Scientist: One tyrosine stands out at this target site, because it offers a binder both an aromatic ring and a hydroxyl group. The target is the ubiquitin-like protease family profile domain-containing protein from Brachypodium distachyon, and the binder is a 65-residue miniprotein.
Target sequence: MSCTRMFAVPSFIEQSWSAYMFDMKEEVIHVLDPLGLHLQSPAIKELHAHSANVIQDKLFDCFDKYYENWKPKKNKWPHVYPVLTNDKFSKNQSGLCMLHCVRNYNGDELEQPLTLNGYSRLQHTFLHEILTMKNNKARLPIHILKIIDPPNVRQV
Starting binder sequence: MSDDDKNFYLQRLTDANGRHLYLAVLVREDDGELVIDNLFIRSDEPIDPEEAIDFARDFFSLLRS

The predicted pose of the binder on its target:
């Protein structure tokens, strides 16, 4: 299996979206918490650690099944909590913030910054990507499309 | 088709760097409530869609157990 793959599992804790990014190369779990709630509450950090460990066990079972030559150097991956932004987002912005982080986090930093000034451009870019995929047969659930941008989403 | 088939989605999202981001989504009902399972797979190389689907289905099943 190529070590360039990363697997990211979204998590919804304290009404905020985060993602656990499993770095197959470095054998670490990057806890991508865009609102930084883990810094405000040790209880939230503990919930993330527990959730990431449970997900690790399930994800490793899948790796063993699908990647016969996969053998990790560590049986329990350490958790790292990168600083993703200096801006303060609200909980209802966390979903798109999480998506941006999953797309742009290189294992050390975001390649494209996450800022409040750029948030509406992020919404517009994501909507444009959806609307320009007319030759792509993949279908998004109508519930997700309505959440992203209801006035500009065509129902098919 | 089964309800699982019509509620399971694999979407490819790309970035300007040429990396492939795959989003697998399963929308299901559990005791009258809507539950959404999600998995992102990011790769420098294209992934066979059938492999990604099978992986994600098994993963979502393990999360529920």
């Amino acid at each position: 299996m190529s070590c360039t793959r990363m697997f990211a599992v979204p998590s919804f804790i304290e009404q905020s979206w985060s993602a656990y990014m499993f770095d197959m190369k470095e054998e670490v779990i990057h806890v991508l918490d865009p609102l930084g709630l883990h810094l405000q509450s040790p209880a939230i950090k503990e919930l993330h650690a527990h959730s990431a460990n449970v997900i690790q066990d399930k994800l490793f079972d899948c790796f063993d099944k699908y990647y016969e030559n996969w053998k990790p150097k560590k049986n329990k991956w350490p958790h790292v909590y990168p600083v993703l932004t200096n801006d303060k987002f609200s909980k209802n912005q966390s979903g798109l913030c999480m998506l941006h982080c999953v797309r742009n986090y290189n294992g050390d930093e975001l390649e494209q910054p996450l800022t409040l000034n750029g948030y509406s451009r992020l919404q517009h870019t994501f909507l444009h990507e959806i609307l320009t995929m007319k030759n792509n047969k993949a279908r998004l659930p109508i519930h997700i499309l309505k959440i992203i941008d209801p006035p500009n989403v065509r129902q098919v | 088709m089964s309800d699982d088939d019509k509620n399971f989605y694999l979407q490819r999202l790309t970035d300007a760097n040429g990396r492939h981001l795959y989003l697998a989504v399963l929308v299901r009902e559990d005791d009258g409530e809507l539950v959404i399972d999600n998995l992102f797979i990011r790769s420098d190389e294209p992934i066979d869609p059938e492999e990604a689907i099978d992986f994600a289905r098994d993963f979502f099943s393990l999360l529920r157990s």
What does the starting design do there?

Colleague: That residue is the target's Tyr66, and three residues on the binder's helix 1 meet it: Asp54, Phe55 and Asp58. Asp58 also forms a salt bridge with the target's Lys65. Nearby, binder Phe55 and Phe59 cover a nonpolar patch that includes the target's Leu59 and Cys62. On strand 3, binder Phe40 sits among the target's Ala8, Pro10, Met98, Leu99 and Val102. All of this is modeled: the structures are computed, and every verdict on binding is a forecast from a computed interface score, not a measurement.

Scientist: The starting design is the first reference, then. Step 1 makes two substitutions, Q11I on strand 1 and L34S on strand 3. How does it fare?

Colleague: It is a better predicted binder, so both substitutions carry forward. Gln11 rests against the target's Met133, and Ile11 does the same. Leu34 leans on the target's His143, whereas Ser34 hydrogen-bonds to it. A plausible reason is that a nonpolar side chain suits Met133 better than an amide does, but the two effects aren't separated.

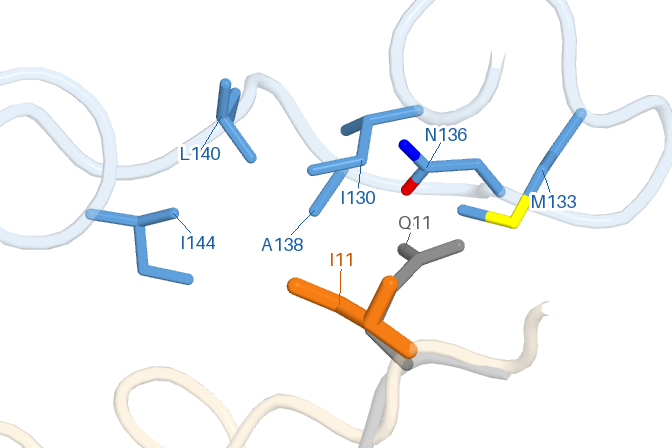
Close-up of Q11I near the target's Ile130, Met133 and Ile144, with the old side chain gray, the new one orange and target residues blue. In every panel, a dashed line is a polar contact in that particular model; a bond that most other predictions lack is treated as absent in the text.

Scientist: Step 2 pairs Y9F on strand 1 with D58F on helix 1. What happens?

Colleague: The pair is predicted to destabilize the complex badly, and the reference stays. In the reference, Tyr9 touches the target's Pro141, while Asp58 bridges Lys65 and hydrogen-bonds to Tyr66. With both changed, the model no longer places the binder with confidence. Phe58 has no charge to answer Lys65, which probably hurts, though Y9F may contribute.

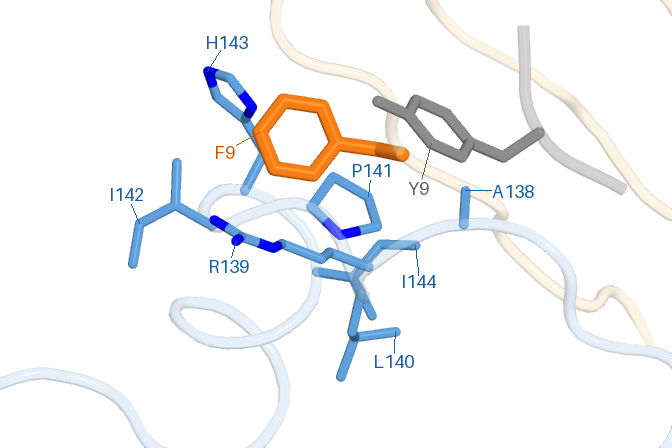
Close-up of Y9F, laid onto the earlier design's pose, near the target's Pro141, His143 and Ile144.

Scientist: In step 3, L21Y falls on strand 2 and F40M on strand 3. Better or worse?

Colleague: Far worse; the step scores well below the reference. Leu21 sits against the target's Arg103, and Phe40 fills the nonpolar pocket from Ala8 to Val102 while its backbone pairs with Ala8. The variant has no reliable pose. Methionine is nonpolar too, so polarity doesn't explain the fall, and the blame can't be divided between the two.

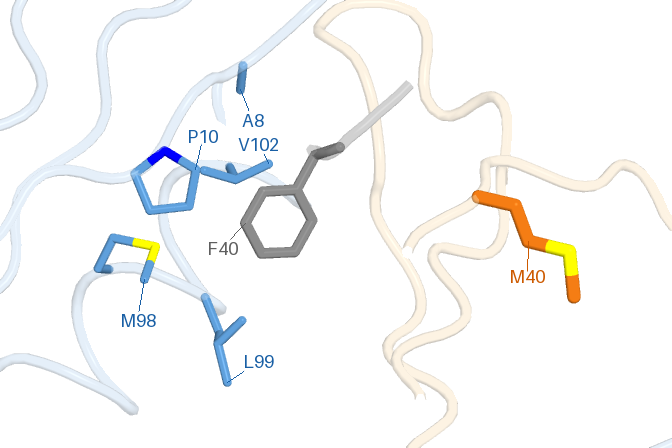
Close-up of F40M, laid onto the earlier design's pose, among the target's Ala8, Pro10, Met98, Leu99 and Val102.

Scientist: Step 4 is broader: R12M and T14N on strand 1, L21W on strand 2 and F55W on helix 1. Does the reference change?

Colleague: No, this combination is predicted to diminish binding strongly. Yet many contacts survive. Trp55 keeps most of Phe55's neighbors, losing only the target's Tyr67, and Trp21 reaches Val102 as well as Arg103. Asn14 gains a backbone hydrogen bond to Arg103, and residue 12 only grazes Met133 either way. Elsewhere, binder Val27 leaves His143 and Arg42 loses its bond to the backbone of Val102. Those losses look too small to account for the drop.

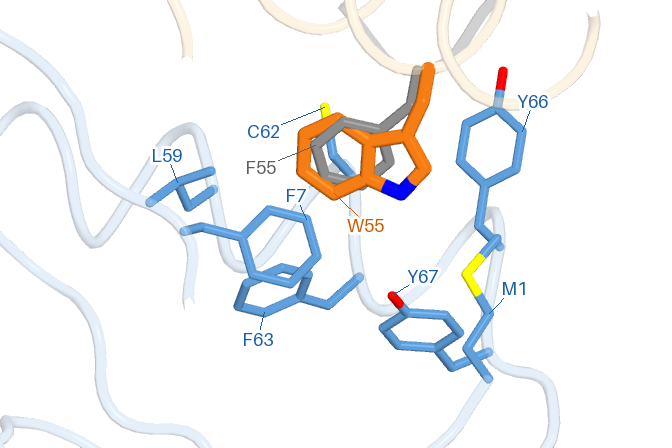
Close-up of F55W near the target's Phe7, Leu59, Cys62, Phe63, Tyr66 and Tyr67.

Scientist: Step 5 has Y9V on strand 1, R19K on strand 2, and the neighbors R42Y and S43Y on strand 3. What does the prediction say?

Colleague: It says a far poorer predicted binder, so nothing is kept. The whole pose shifts. Arg42 pairs with the target's Met6 through its backbone, and its side chain bonds to the backbones of Val102 and Tyr105. Tyr42 instead rests on Phe7, and Tyr43 takes over the pairing with Met6. Phe40 loses Ala8, while Val9 trades Pro141 for Lys137 and Leu140. Lys19 still bridges the target's Glu111, so that charge alone doesn't rescue the design. Losing the positive charge at 42 may matter, but four substitutions are mixed here.

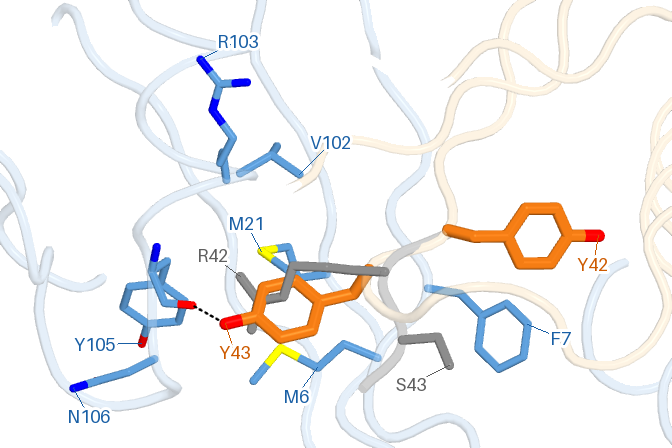
Close-up of R42Y and S43Y near the target's Met6, Phe7, Met21, Val102 and Tyr105.

Scientist: Step 6 keeps Arg42 and combines S43Y with I47E, in the loop before helix 1. Does that help?

Colleague: The complex is predicted to be much less stable, and the reference holds. Ser43 only grazes the target's Thr4 and Arg5, and Ile47 sits against Arg5. An acid at 47 might seem a good partner for that arginine, but the variant yields no dependable pose, so the contacts can't say which substitution does the damage.

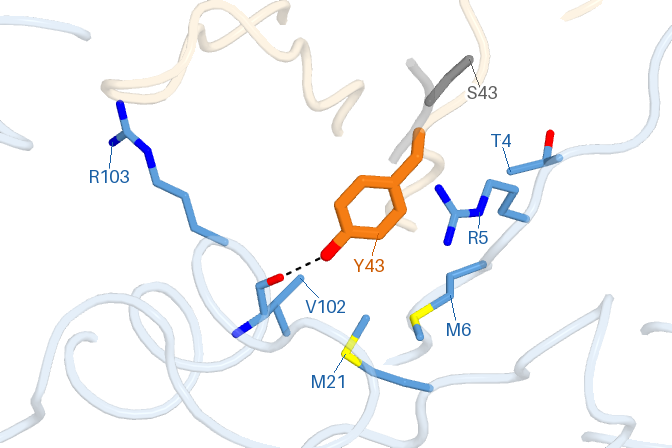
Close-up of S43Y near the target's Thr4, Arg5, Met6, Met21, Val102 and Arg103.

Scientist: Step 7 changes four places: L39K on strand 3, D44E in the loop, and D54S and F59H on helix 1. Where does it land?

Colleague: Far below the reference, again without a trustworthy pose. In the reference, Phe59 covers the target's Val9, Ile55, Lys58, Leu59 and Cys62. Asp54 touches Tyr66 and bonds to it through its backbone, Asp44 rests on Thr4, and Leu39 makes only light contact. Histidine is more polar than phenylalanine, which may suit that mostly nonpolar patch poorly, but any of the four could be at fault.

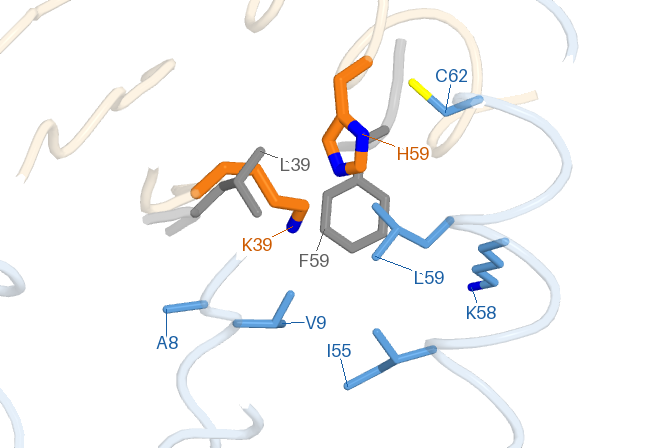
Close-up of F59H and L39K near the target's Ala8, Val9, Ile55, Lys58, Leu59 and Cys62.

Scientist: In step 8, F59V keeps helix 1 nonpolar, and I47D comes with it in the loop. Is that enough?

Colleague: It isn't; binding is predicted to diminish sharply. Valine is smaller than phenylalanine, so it probably covers less of the patch around Leu59 and Cys62, while Asp47 replaces a nonpolar neighbor of Arg5. The model can't settle the binder on the site, so neither substitution can be singled out.

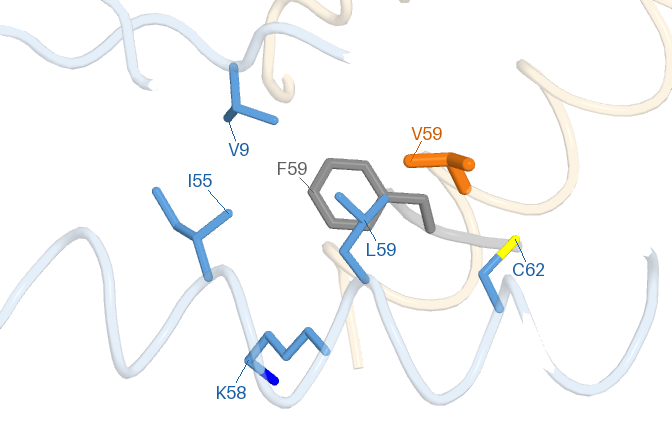
Close-up of F59V near the target's Val9, Ile55, Lys58, Leu59 and Cys62.

Scientist: Step 9 brings F40M on strand 3 together with F55W on helix 1. How do they do as a pair?

Colleague: They make a poorer predicted binder, though the fall is milder than in recent steps. Met40 keeps its backbone pairing with Ala8 and most of its pocket, but loses Leu99. Trp55 keeps every neighbor Phe55 has. Binder Ile11 and Leu13 gain Ile144 and Ile130, while Asp54 no longer rests on Tyr66. The loss at Leu99 may count, but the contacts explain the result only in part.

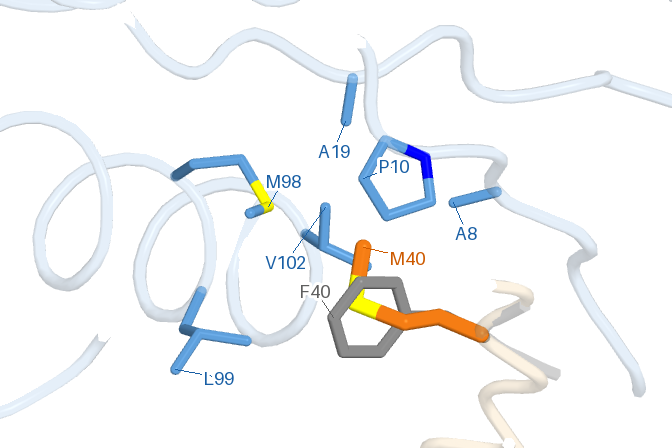
Close-up of F40M near the target's Ala8, Pro10, Ala19, Met98, Leu99 and Val102.

Scientist: Step 10 tests L39Y on strand 3 with F59L on helix 1. Does leucine serve at 59?

Colleague: Not in this pairing, which scores far below the reference. Binder Leu59 still touches the target's Leu59 and Cys62 but gives up Val9, Ile55 and Lys58. Tyr39 gains Phe7, binder Leu63 gains Ile55, and Asp44 bonds to Thr4, while Ile11 loses Met133. A smaller side chain covering less of the patch is a likely reason, with L39Y as a possible accomplice.

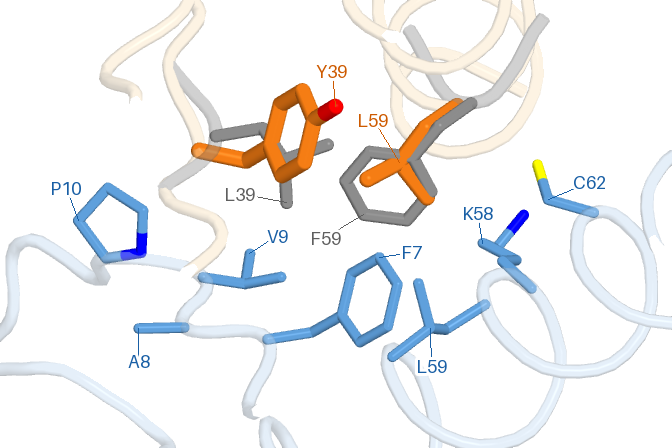
Close-up of F59L and L39Y near the target's Phe7, Val9, Lys58, Leu59 and Cys62.

Scientist: Step 11 spreads out: L13F on strand 1, R19I on strand 2, I47F in the loop and F55Y on helix 1. What is its fate?

Colleague: The set is predicted to destabilize the complex severely, and the pose is unreliable. Leu13 sits on the target's Phe126 and Met133, Arg19 bridges Glu111, Ile47 meets Arg5, and Phe55 touches six residues from Phe7 to Tyr67. Isoleucine can't keep the charge pair with Glu111, and tyrosine brings a polar hydroxyl to a largely nonpolar patch. Either could matter; neither is isolated.

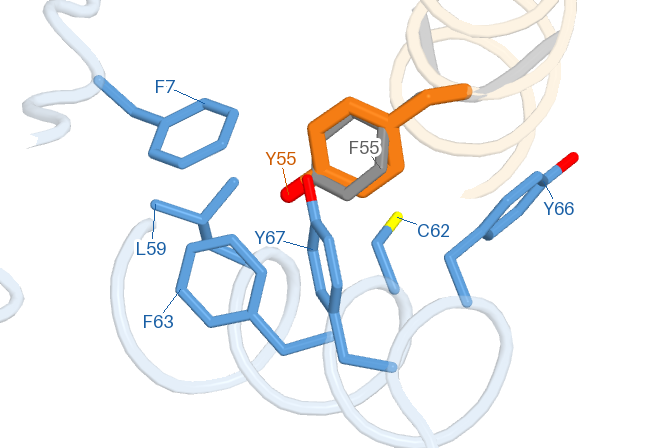
Close-up of F55Y near the target's Phe7, Leu59, Cys62, Phe63, Tyr66 and Tyr67.

Scientist: Step 12 puts charge on two strands, with Y9D on strand 1 and F40R on strand 3. Can the site take it?

Colleague: It scores below the reference, by a clear but not drastic margin. Asp9 has no lasting contact with the target. Arg40 keeps the backbone pairing with Ala8, but its side chain touches only Val102, and Arg42 loses its bond to that residue's backbone. A charged side chain probably fits poorly among Pro10, Met98 and Leu99.

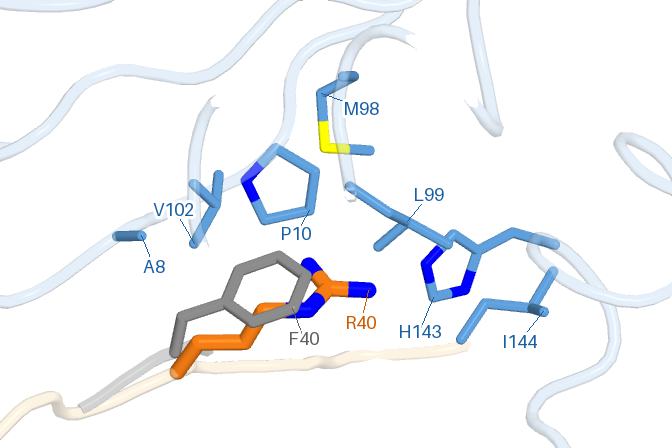
Close-up of F40R near the target's Ala8, Pro10, Met98, Leu99 and Val102.

Scientist: Step 13 stays on strand 3, with N38G and R42K. What changes?

Colleague: The pair is predicted to boost binding, and it becomes part of the reference. Gly38 only grazes Pro10, where Asn38 rests on it. Lys42 keeps the backbone pairing with Met6, and its side chain bonds to the backbones of Val102, Tyr105 and now Arg103. Ile11 also gains Ile144. Asp15 now lies near the target's Glu111, a like charge that should be unfavorable, yet the design still comes out ahead. The extra bond at 42 may help, since lysine keeps the positive charge.

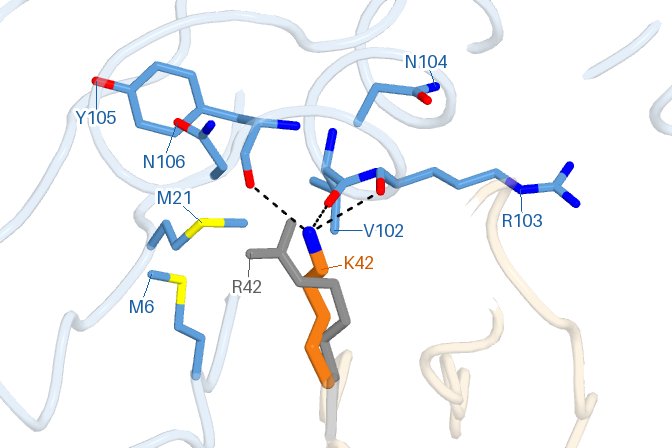
Close-up of R42K near the target's Met6, Val102, Arg103, Asn104 and Tyr105.

Scientist: Step 14 builds on that with I11Y on strand 1, V27I on strand 2, S43A on strand 3 and A52V on helix 1. Does the reference move?

Colleague: It does: this is a better predicted binder, and all four substitutions are kept. Ile11 touches only Ile144, whereas Tyr11 meets Ile130, Met133 and Ile144 and bonds to the backbone of Arg139. Ile27 keeps His143 and adds Pro141. Tyr9 gains Ile144, and Ser34 bonds to His143. Position 43 still only grazes Arg5, and position 52 has no lasting contact before or after. The larger, partly polar Tyr11 is a likely contributor, but it isn't tested alone.

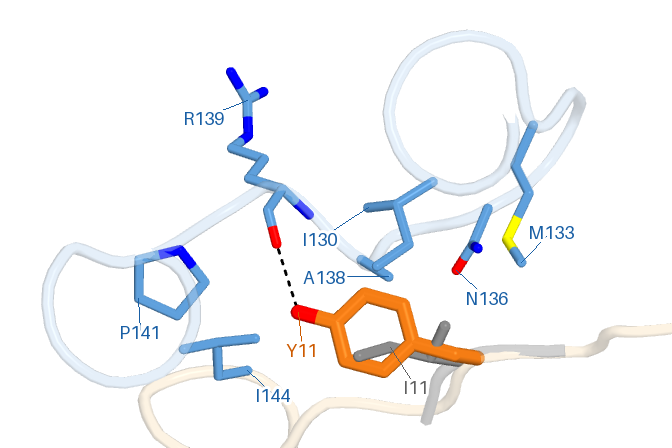
Close-up of I11Y near the target's Ile130, Met133, Arg139, Pro141 and Ile144.

Scientist: Step 15 has Y9F on strand 1, L39S on strand 3, I47D in the loop and D58V on helix 1. How does it compare?

Colleague: It is predicted to bind far more weakly, and the pose moves. Val58 touches Cys62 but loses the salt bridge with Lys65 and both contacts with Tyr66. Phe9 swaps Pro141 and Ile144 for His143, Asp47 leaves Arg5, and Ser39 makes even lighter contact than Leu39. Tyr11 loses Ile130, and Ile41 now pairs with Ala8. Losing the acid opposite Lys65 is a reasonable suspect among the four.

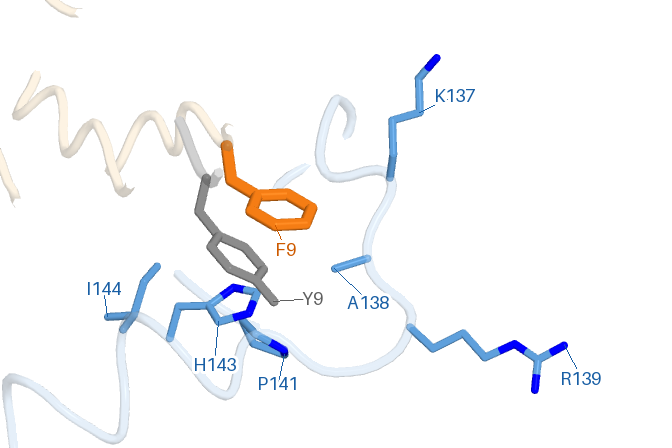
Close-up of Y9F near the target's Lys137, Arg139, Pro141, His143 and Ile144.

Scientist: Step 16 joins L10I on strand 1 with I36E on strand 3. What is the verdict?

Colleague: Binding is predicted to diminish, plainly but not drastically. Ile36 rests on the target's Trp17 and His143, and Glu36 holds neither. Leu10 only grazes Asn136, and Ile10 loses even that. Tyr9 and Val25 both leave Ile144, while Tyr11 exchanges Ile130 for Pro141. A charged acid is probably a poor match for the ring of Trp17.

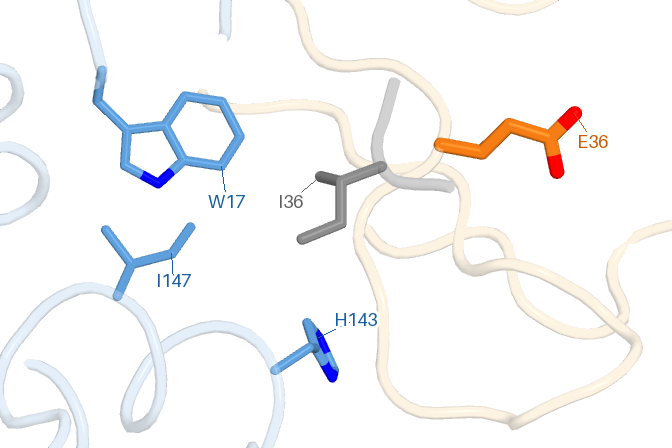
Close-up of I36E near the target's Trp17, His143 and Ile147.

Scientist: Which design stands at the end, and how far is it from the start?

Colleague: The step 14 design stands, and it scores far above the starting design. It carries Q11Y, V27I, L34S, N38G, R42K, S43A and A52V.
Final binder sequence: MSDDDKNFYLYRLTDANGRHLYLAVLIREDDGESVIDGLFIKADEPIDPEEVIDFARDFFSLLRS

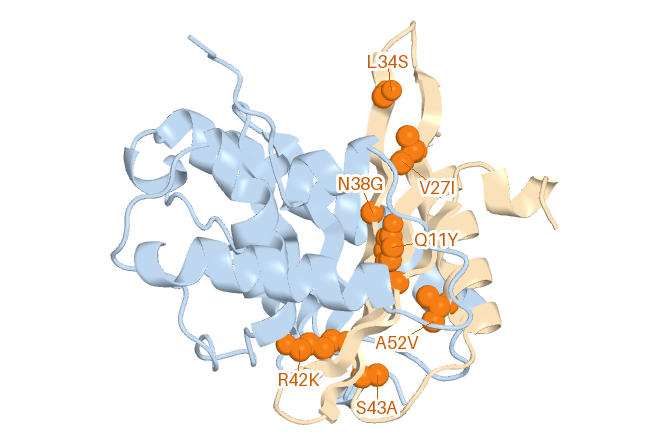
The whole final complex, with the target pale blue, the binder pale orange and the side chains that differ from the start as orange spheres.

Scientist: So what does this target want from a binder?

Colleague: The predictions favor aromatic anchors first. Phenylalanine at 59 covers the patch around the target's Leu59 and Cys62, and histidine, valine and leucine all come with large losses. Phenylalanine at 55 and 40 also looks best, though every replacement arrives with other substitutions. At 58, the predictions favor an acid facing Lys65 and Tyr66; phenylalanine and valine both accompany steep drops.

On the strands, position 42 seems to want a positive side chain that bonds to the target's backbone, with lysine in the final design. Position 11 favors tyrosine near Ile130, Met133 and Ile144, and 36 favors a nonpolar residue against Trp17. Serine at 34 and isoleucine at 27 belong to improved designs but aren't tested alone.

Scientist: And what is best avoided?

Colleague: Charge in the pocket around Phe40 or against Trp17, and small or polar replacements at 59. Isoleucine at 47 is also best left alone: aspartate, glutamate and phenylalanine there all appear in much weaker predicted binders, even though an acid near Arg5 sounds attractive. Since the substitutions come in groups, these are leanings, and testing them singly would sharpen them.